# Nanobody mutations against a bacterial DUF3168 protein

The target was a bacterial DUF3168 domain-containing protein, possibly a single domain of it, and the binder was a 119-residue nanobody. Structures, and the effect of each mutation on binding, were computed rather than measured.

Target sequence: MSGRDLSGQLRRAVVAALLADPGVVALVGTRIYDYVPAAPAYPFLRCTTAIASPWEATGAVQGSLVRLQVDAFTKDYGRASAELLAAAVVAALDEADPAIPEGSLVSLQWRQSRLLDDPAEQGVTHGVIEFESIAAV

Starting nanobody: QVQLAETGGGLVQPGGARTLSCAASESISNFFETGWYRQAPGKPRELVAEINRNGNTEYGDSLKGRFTISRDNAANTVNLQMNNLAPEDTALYYCNALAVERKSSKYYWGQGTQVTVSS

Co-folded model of the target and the binder:
Amino acid sequence: MSGRDLSGQLRRAVVAALLADPGVVALVGTRIYDYVPAAPAYPFLRCTTAIASPWEATGAVQGSLVRLQVDAFTKDYGRASAELLAAAVVAALDEADPAIPEGSLVSLQWRQSRLLDDPAEQGVTHGVIEFESIAAV
Amino acid sequence: QVQLAETGGGLVQPGGARTLSCAASESISNFFETGWYRQAPGKPRELVAEINRNGNTEYGDSLKGRFTISRDNAANTVNLQMNNLAPEDTALYYCNALAVERKSSKYYWGQGTQVTVSS
């Protein structure tokens, strides 16, 4: 087996899973971005790959270990809507099994969530929702 | 049980053009994504093109913009226009479709159609 960087396929699979989840769609519609537009409507999600590395089992590279981050942005002068949106994202993705075309998903697991005030936009809360995934070839 | 059928393969001269078509046993609007992959002898299967249900497209790096994917909802097909074909484009071309359900998804694959570019 050789190492392959599956992070792009995995990010796209995660976006597809979010767009197909009724709980997430009820909150953000289709506003799930890789590149956020200049004046986005709130709430929205941003989905980027943070870190990808070779995944080894039994001493051989068998795929990718991917740390994924989903960012949630809400604008309502409090944290309740961000808490709701972050929970919906976790419910959609934790232990989910989205398909990737050039491999198999071994796991997708929620690791942590944090809520921050957005320093650039008044009244905006930024939820940072982190997942760890293993994808094998 | 989803079935995908590719047509349009065959022998093509270098510099030529060809359109591949993929028919599905159910409406293509039921799928989150549809697309084309190819596999040349001795090489891994690679992305050629894909189109999601919103019309957004992505292409494989090796294609340099010579290929165009489109969806024909009336004919219920996903089509791949290939231009300026070269011997390195010789491959078995597969159609696929991504079905998405809550927390899971699945790719369906056609049997493939051979495109051979020879001088």

Residues are numbered sequentially along each chain, not by an antibody scheme. In the starting model, the nanobody met a target helix and a loop. On the helix, CDR1 residue F32 lay against A16 and L19, CDR2 residues E50 and E58 formed salt bridges with R12, and CDR3 residue V100 touched A20. Along the loop, binder Y107 covered A99, I100 and P101, while framework residues Y37 and W109 also met P101. Binder K103 and S105 hydrogen-bonded to the target backbone.

Each design was compared with the parent sequence, the best found up to that point.

## 1. F32Y/N56S/S104R

The F32Y/N56S/S104R design ranked worse than the starting sequence. In the parent, F32 rested on target A16 and L19, N56 in CDR2 had no stable contact, and S104 in CDR3 grazed target D97. The variant could not be placed reliably, and no single mutation could be blamed.

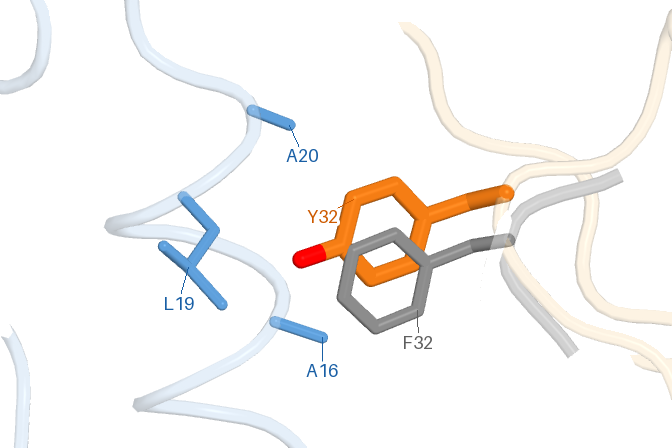
F32Y near target A16, L19 and A20, with the old side chain gray, the new one orange and target residues blue. Here and below, any dashes link polar atoms that lie close in one sampled model; some don't hold up in repeat predictions, and the text doesn't count them.

## 2. F32H/K103E/S104Q

Predicted binding was reduced by F32H/K103E/S104Q. Binder K103 had hydrogen-bonded to the backbone of target A91, D94 and D97 and leaned on A96. Glutamate may have been unwelcome among these aspartates, and histidine made position 32 more polar. With no dependable pose and simultaneous mutations, the cause stayed open.

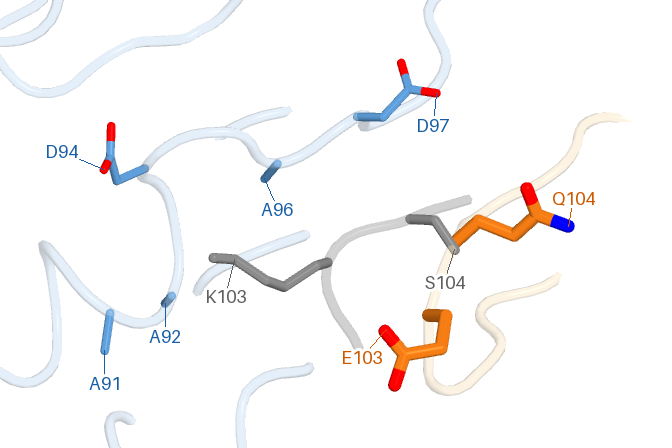
K103E/S104Q overlaid on the parent pose, with target A91, A92, D94, A96 and D97.

## 3. Y107E

Y107E, in CDR3, ranked worse. The tyrosine had covered target A99, I100 and P101, and the variant had no well-defined placement. A shorter, negative side chain probably suited neither this nonpolar patch nor the acidic residues flanking it.

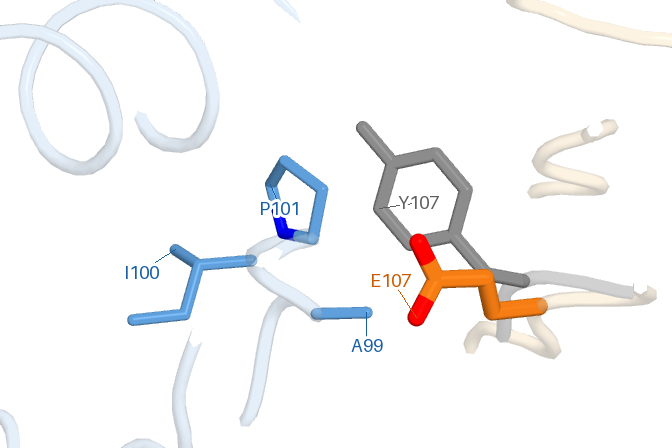
Y107E overlaid on the parent pose, with target A99, I100 and P101.

## 4. F32P

With F32P, predicted binding improved. Proline kept the contact with target A16 and exchanged L19 for A20. CDR2 also engaged more closely: N52 met target L19, R53 hydrogen-bonded to the L19 backbone, and E50 settled against R12. The compact, rigid ring may have shaped CDR1 while leaving CDR2 room to approach the helix. This became the parent sequence.

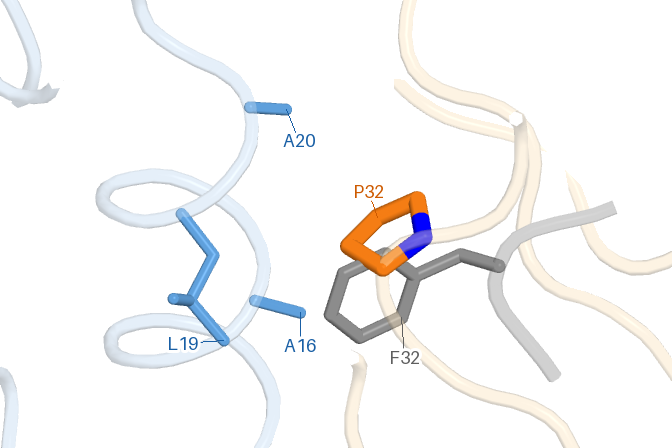
F32P with target A16, L19 and A20.

## 5. N54G

The CDR2 mutation N54G ranked better and was carried forward. Asparagine had pressed against target L19 and T30 and hydrogen-bonded to the I32 backbone. Glycine only brushed L19 and T30, but binder N56 took over the bond to I32. Removing the side chain may have let the loop adopt a more comfortable turn.

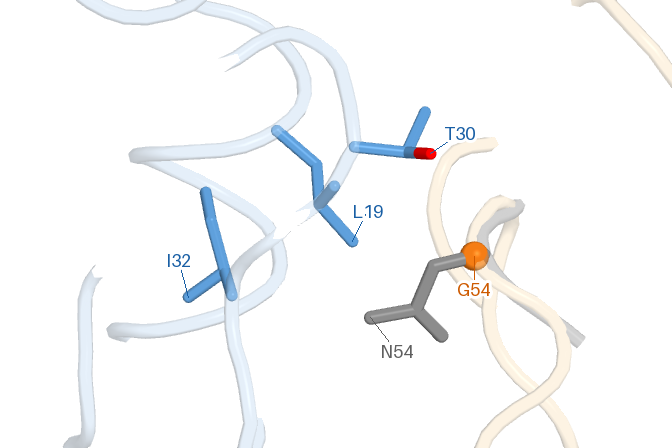
N54G with target L19, T30 and I32.

## 6. Y107R

Y107R brought a large improvement in predicted binding and entered the parent sequence. Arginine retained tyrosine's contacts with target A99, I100 and P101 and added a hydrogen bond to the A99 backbone. Binder S105 gained one to the D97 backbone. Arginine's aliphatic stem apparently covered the nonpolar surface while its tip supplied a donor.

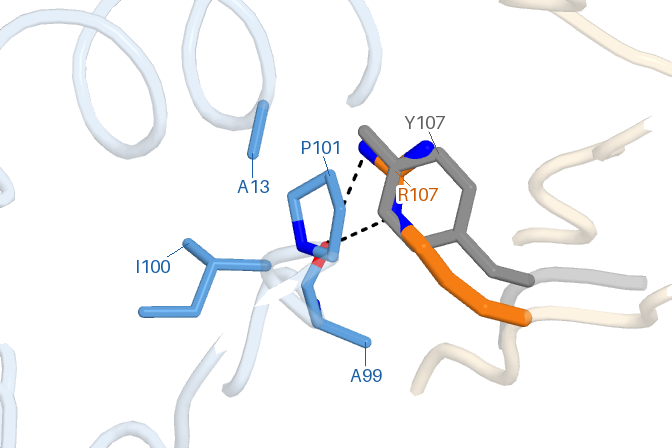
Y107R with target A13, A99, I100 and P101.

## 7. E50Q/N52F/L98Y

The E50Q/N52F/L98Y design ranked better and became the parent. Q50 replaced the salt bridge to target R12 with a hydrogen bond and stayed against that side chain. F52 spread across R12, V15, A16 and L19, where asparagine had reached only L19. In CDR3, L98 had skimmed target A13, A16 and A99, whereas Y98 sat firmly against A16, P98 and A99.

Framework L47 also gained contact with target R12, although binder V100 left A20 and K103 lost its bonds to A91 and D94. Fuller aromatic coverage plausibly outweighed those losses, but the mutations' separate contributions were unresolved.

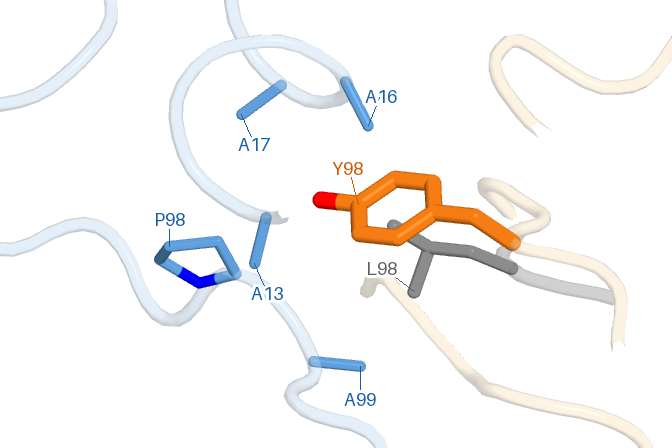
L98Y with target A13, A16, A17, P98 and A99.

## 8. S105Y

Predicted binding fell sharply with S105Y in CDR3. Serine had hydrogen-bonded to the backbone of target D97 and A99, and the variant yielded no trustworthy pose. Tyrosine was probably too bulky to keep that close approach, with its hydroxyl too far out to substitute.

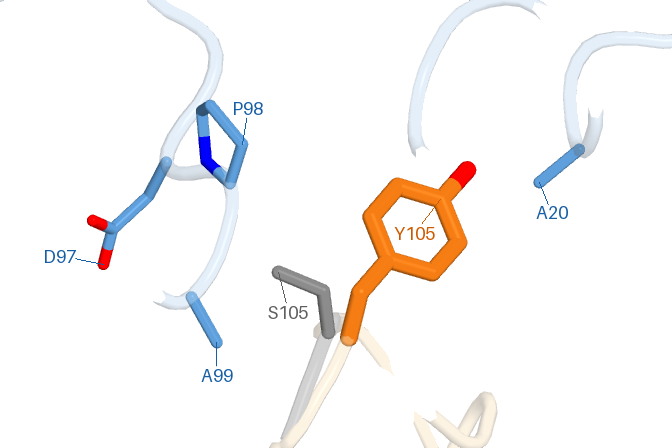
S105Y overlaid on the parent pose, with target A20, D97, P98 and A99.

## 9. P32R

P32R ranked far worse than the parent. Proline had nestled against target A16 and A20, whereas the arginine variant could not be positioned with certainty. A long, charged side chain was likely a poor match for these alanines, and proline's backbone restraint was gone.

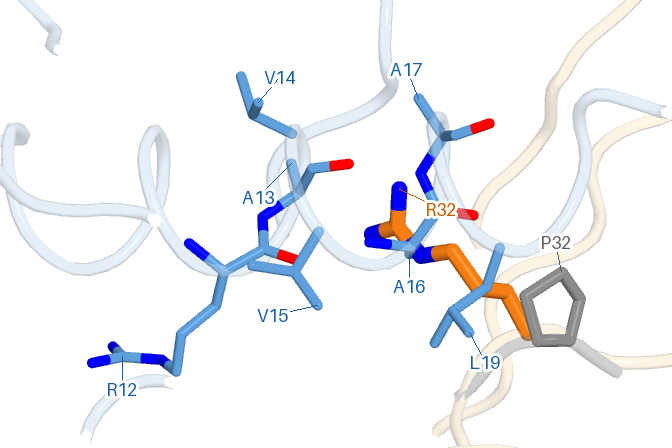
P32R overlaid on the parent pose, with target R12, A13, V14, V15, A16, A17 and L19.

## 10. R107V

R107V greatly reduced predicted binding. Valine still touched target A99 and P101, but lost I100 and the hydrogen bond to A99. Binder S105 also lost its bond to D97, P32 left A20, and Y98 shifted from target P98 to P101. Restored contacts from binder V100 to A20 and K103 to A91 did not compensate. Hydrophobicity alone seemed insufficient at 107 without reach and a donor.

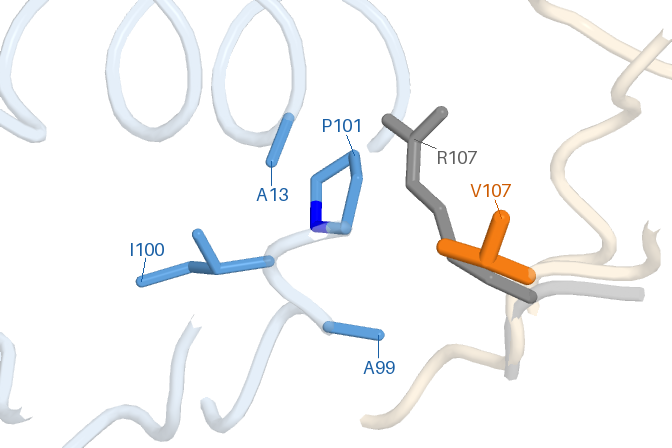
R107V with target A13, A99, I100 and P101.

## 11. P32F/F52N/R107Y

Restoring the starting residues with P32F/F52N/R107Y gave a design that ranked far worse. F32 returned to target A16 and L19, N52 held no lasting contact, and Y107 covered the loop without arginine's hydrogen bond. The pose shifted, separating framework R45 from its salt-bridge partner, target E102, and L47 from R12.

New contacts, including a salt bridge from binder R102 to target D21, did not offset this. The result agreed with the earlier gains at 32 and 107 but did not isolate position 52.

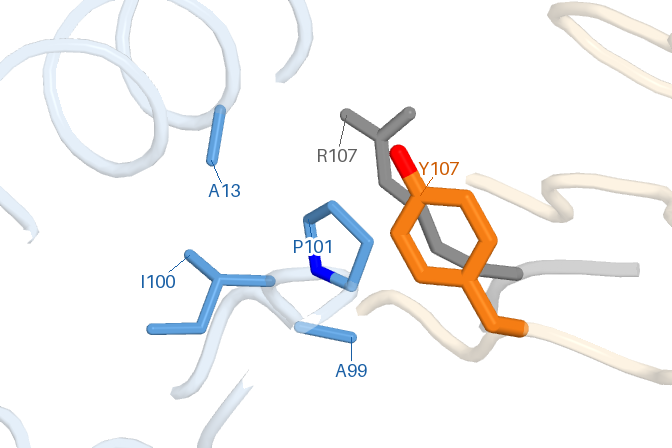
R107Y with target A13, A99, I100 and P101.

## 12. G54T

G54T ranked worse. Threonine made firm contact with target L19 and T30, where glycine had only grazed T30, but binder N56 lost its hydrogen bond to the I32 backbone. As with asparagine at 54, direct contact apparently came at the expense of the neighboring bond.

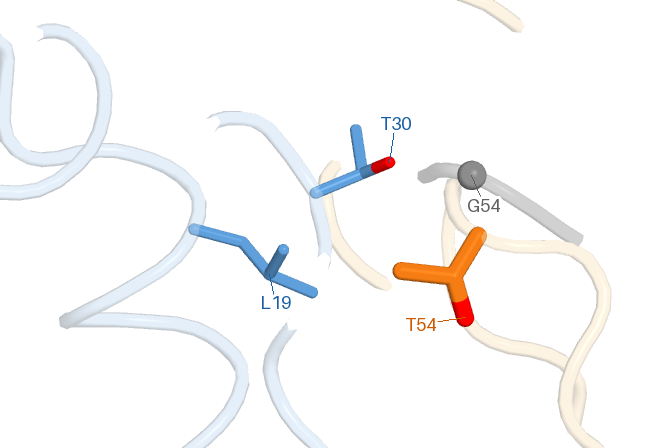
G54T with target L19 and T30.

## 13. P32Y

Predicted binding was reduced with P32Y. Tyrosine kept proline's contacts with target A16 and A20 and added L19, but binder R53 lost its bond to the L19 backbone. That bond was also absent with F32, suggesting that an aromatic ring here hindered the approach of CDR2.

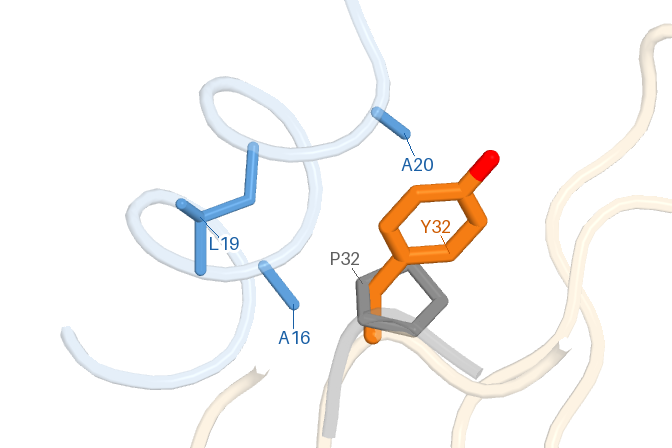
P32Y with target A16, L19 and A20.

## 14. P32L

The P32L design ranked far worse. Leucine was chemically reasonable for target A16 and A20, where proline had sat, yet no reliable pose emerged. The contacts did not explain why it fared worse than the larger tyrosine. Proline's advantage may have lain partly in backbone geometry.

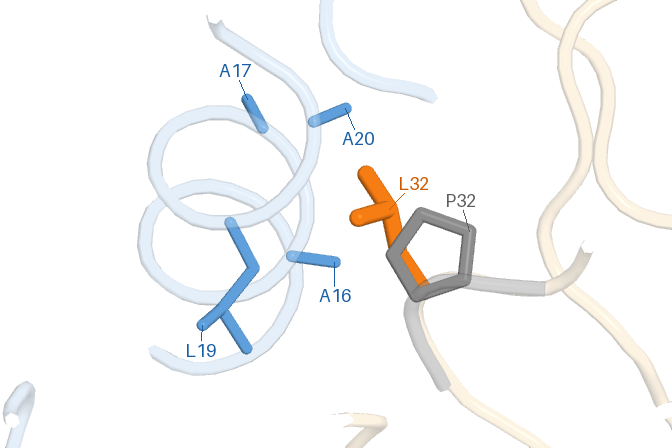
P32L overlaid on the parent pose, with target A16, A17, L19 and A20.

## 15. N56R

N56R caused a steep drop in predicted binding. Asparagine had hydrogen-bonded to the backbone of target I32, and the variant's placement was uncertain. Although arginine also donates hydrogen bonds, it was probably too long to reproduce that geometry.

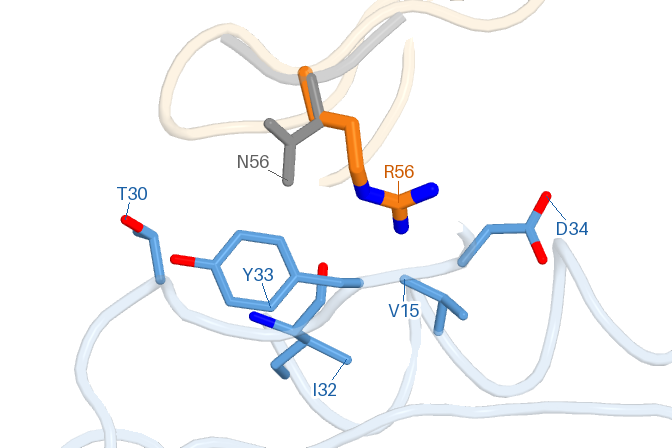
N56R overlaid on the parent pose, with target V15, T30, I32, Y33 and D34.

## The best design

Design 7 was the best overall, carrying F32P/E50Q/N52F/N54G/L98Y/Y107R. It ranked far better than the start, and its interface was predicted with confidence.

Final nanobody: QVQLAETGGGLVQPGGARTLSCAASESISNFPETGWYRQAPGKPRELVAQIFRGGNTEYGDSLKGRFTISRDNAANTVNLQMNNLAPEDTALYYCNAYAVERKSSKRYWGQGTQVTVSS

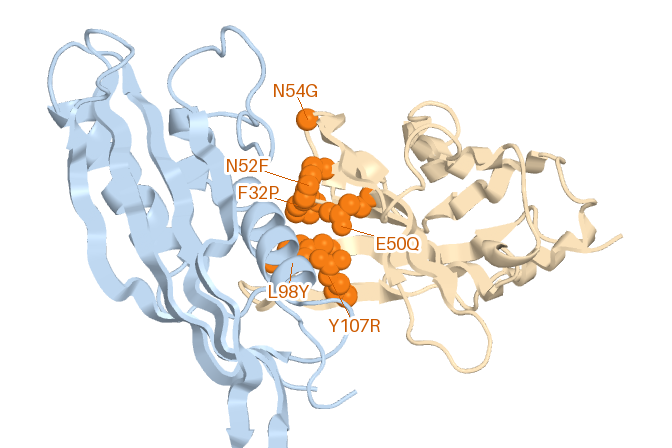
The final complex, with the target pale blue, the binder pale orange and side chains differing from the start as orange spheres.

## What this target wants

The predictions favor nonpolar coverage of the target helix from R12 to A20 and the loop from P98 to P101, combined with hydrogen bonds to exposed backbone.

On the helix side, they favor proline at binder 32, with glycine at 54 and asparagine at 56 for the bond to target I32. R53 adds a bond to the L19 backbone. Aromatic F52 and Y98 and polar Q50 are favored as a set. On the loop side, the preference is for a small donor at 105 and a long one at 107, namely serine and arginine.

Several unmutated binder residues also carry the modelled interface. Y37 and W109 meet target P101, L47 meets R12, and R45 and E58 form salt bridges with E102 and R11, respectively, although E58 also lies near the like-charged D34.

The predictions argue against replacing P32 with aromatics, leucine or arginine, adding a side chain at 54, lengthening 56, enlarging 105, or making 107 short or acidic. Extra contact at one position is not favored when it costs a neighbor its hydrogen bond to the target backbone.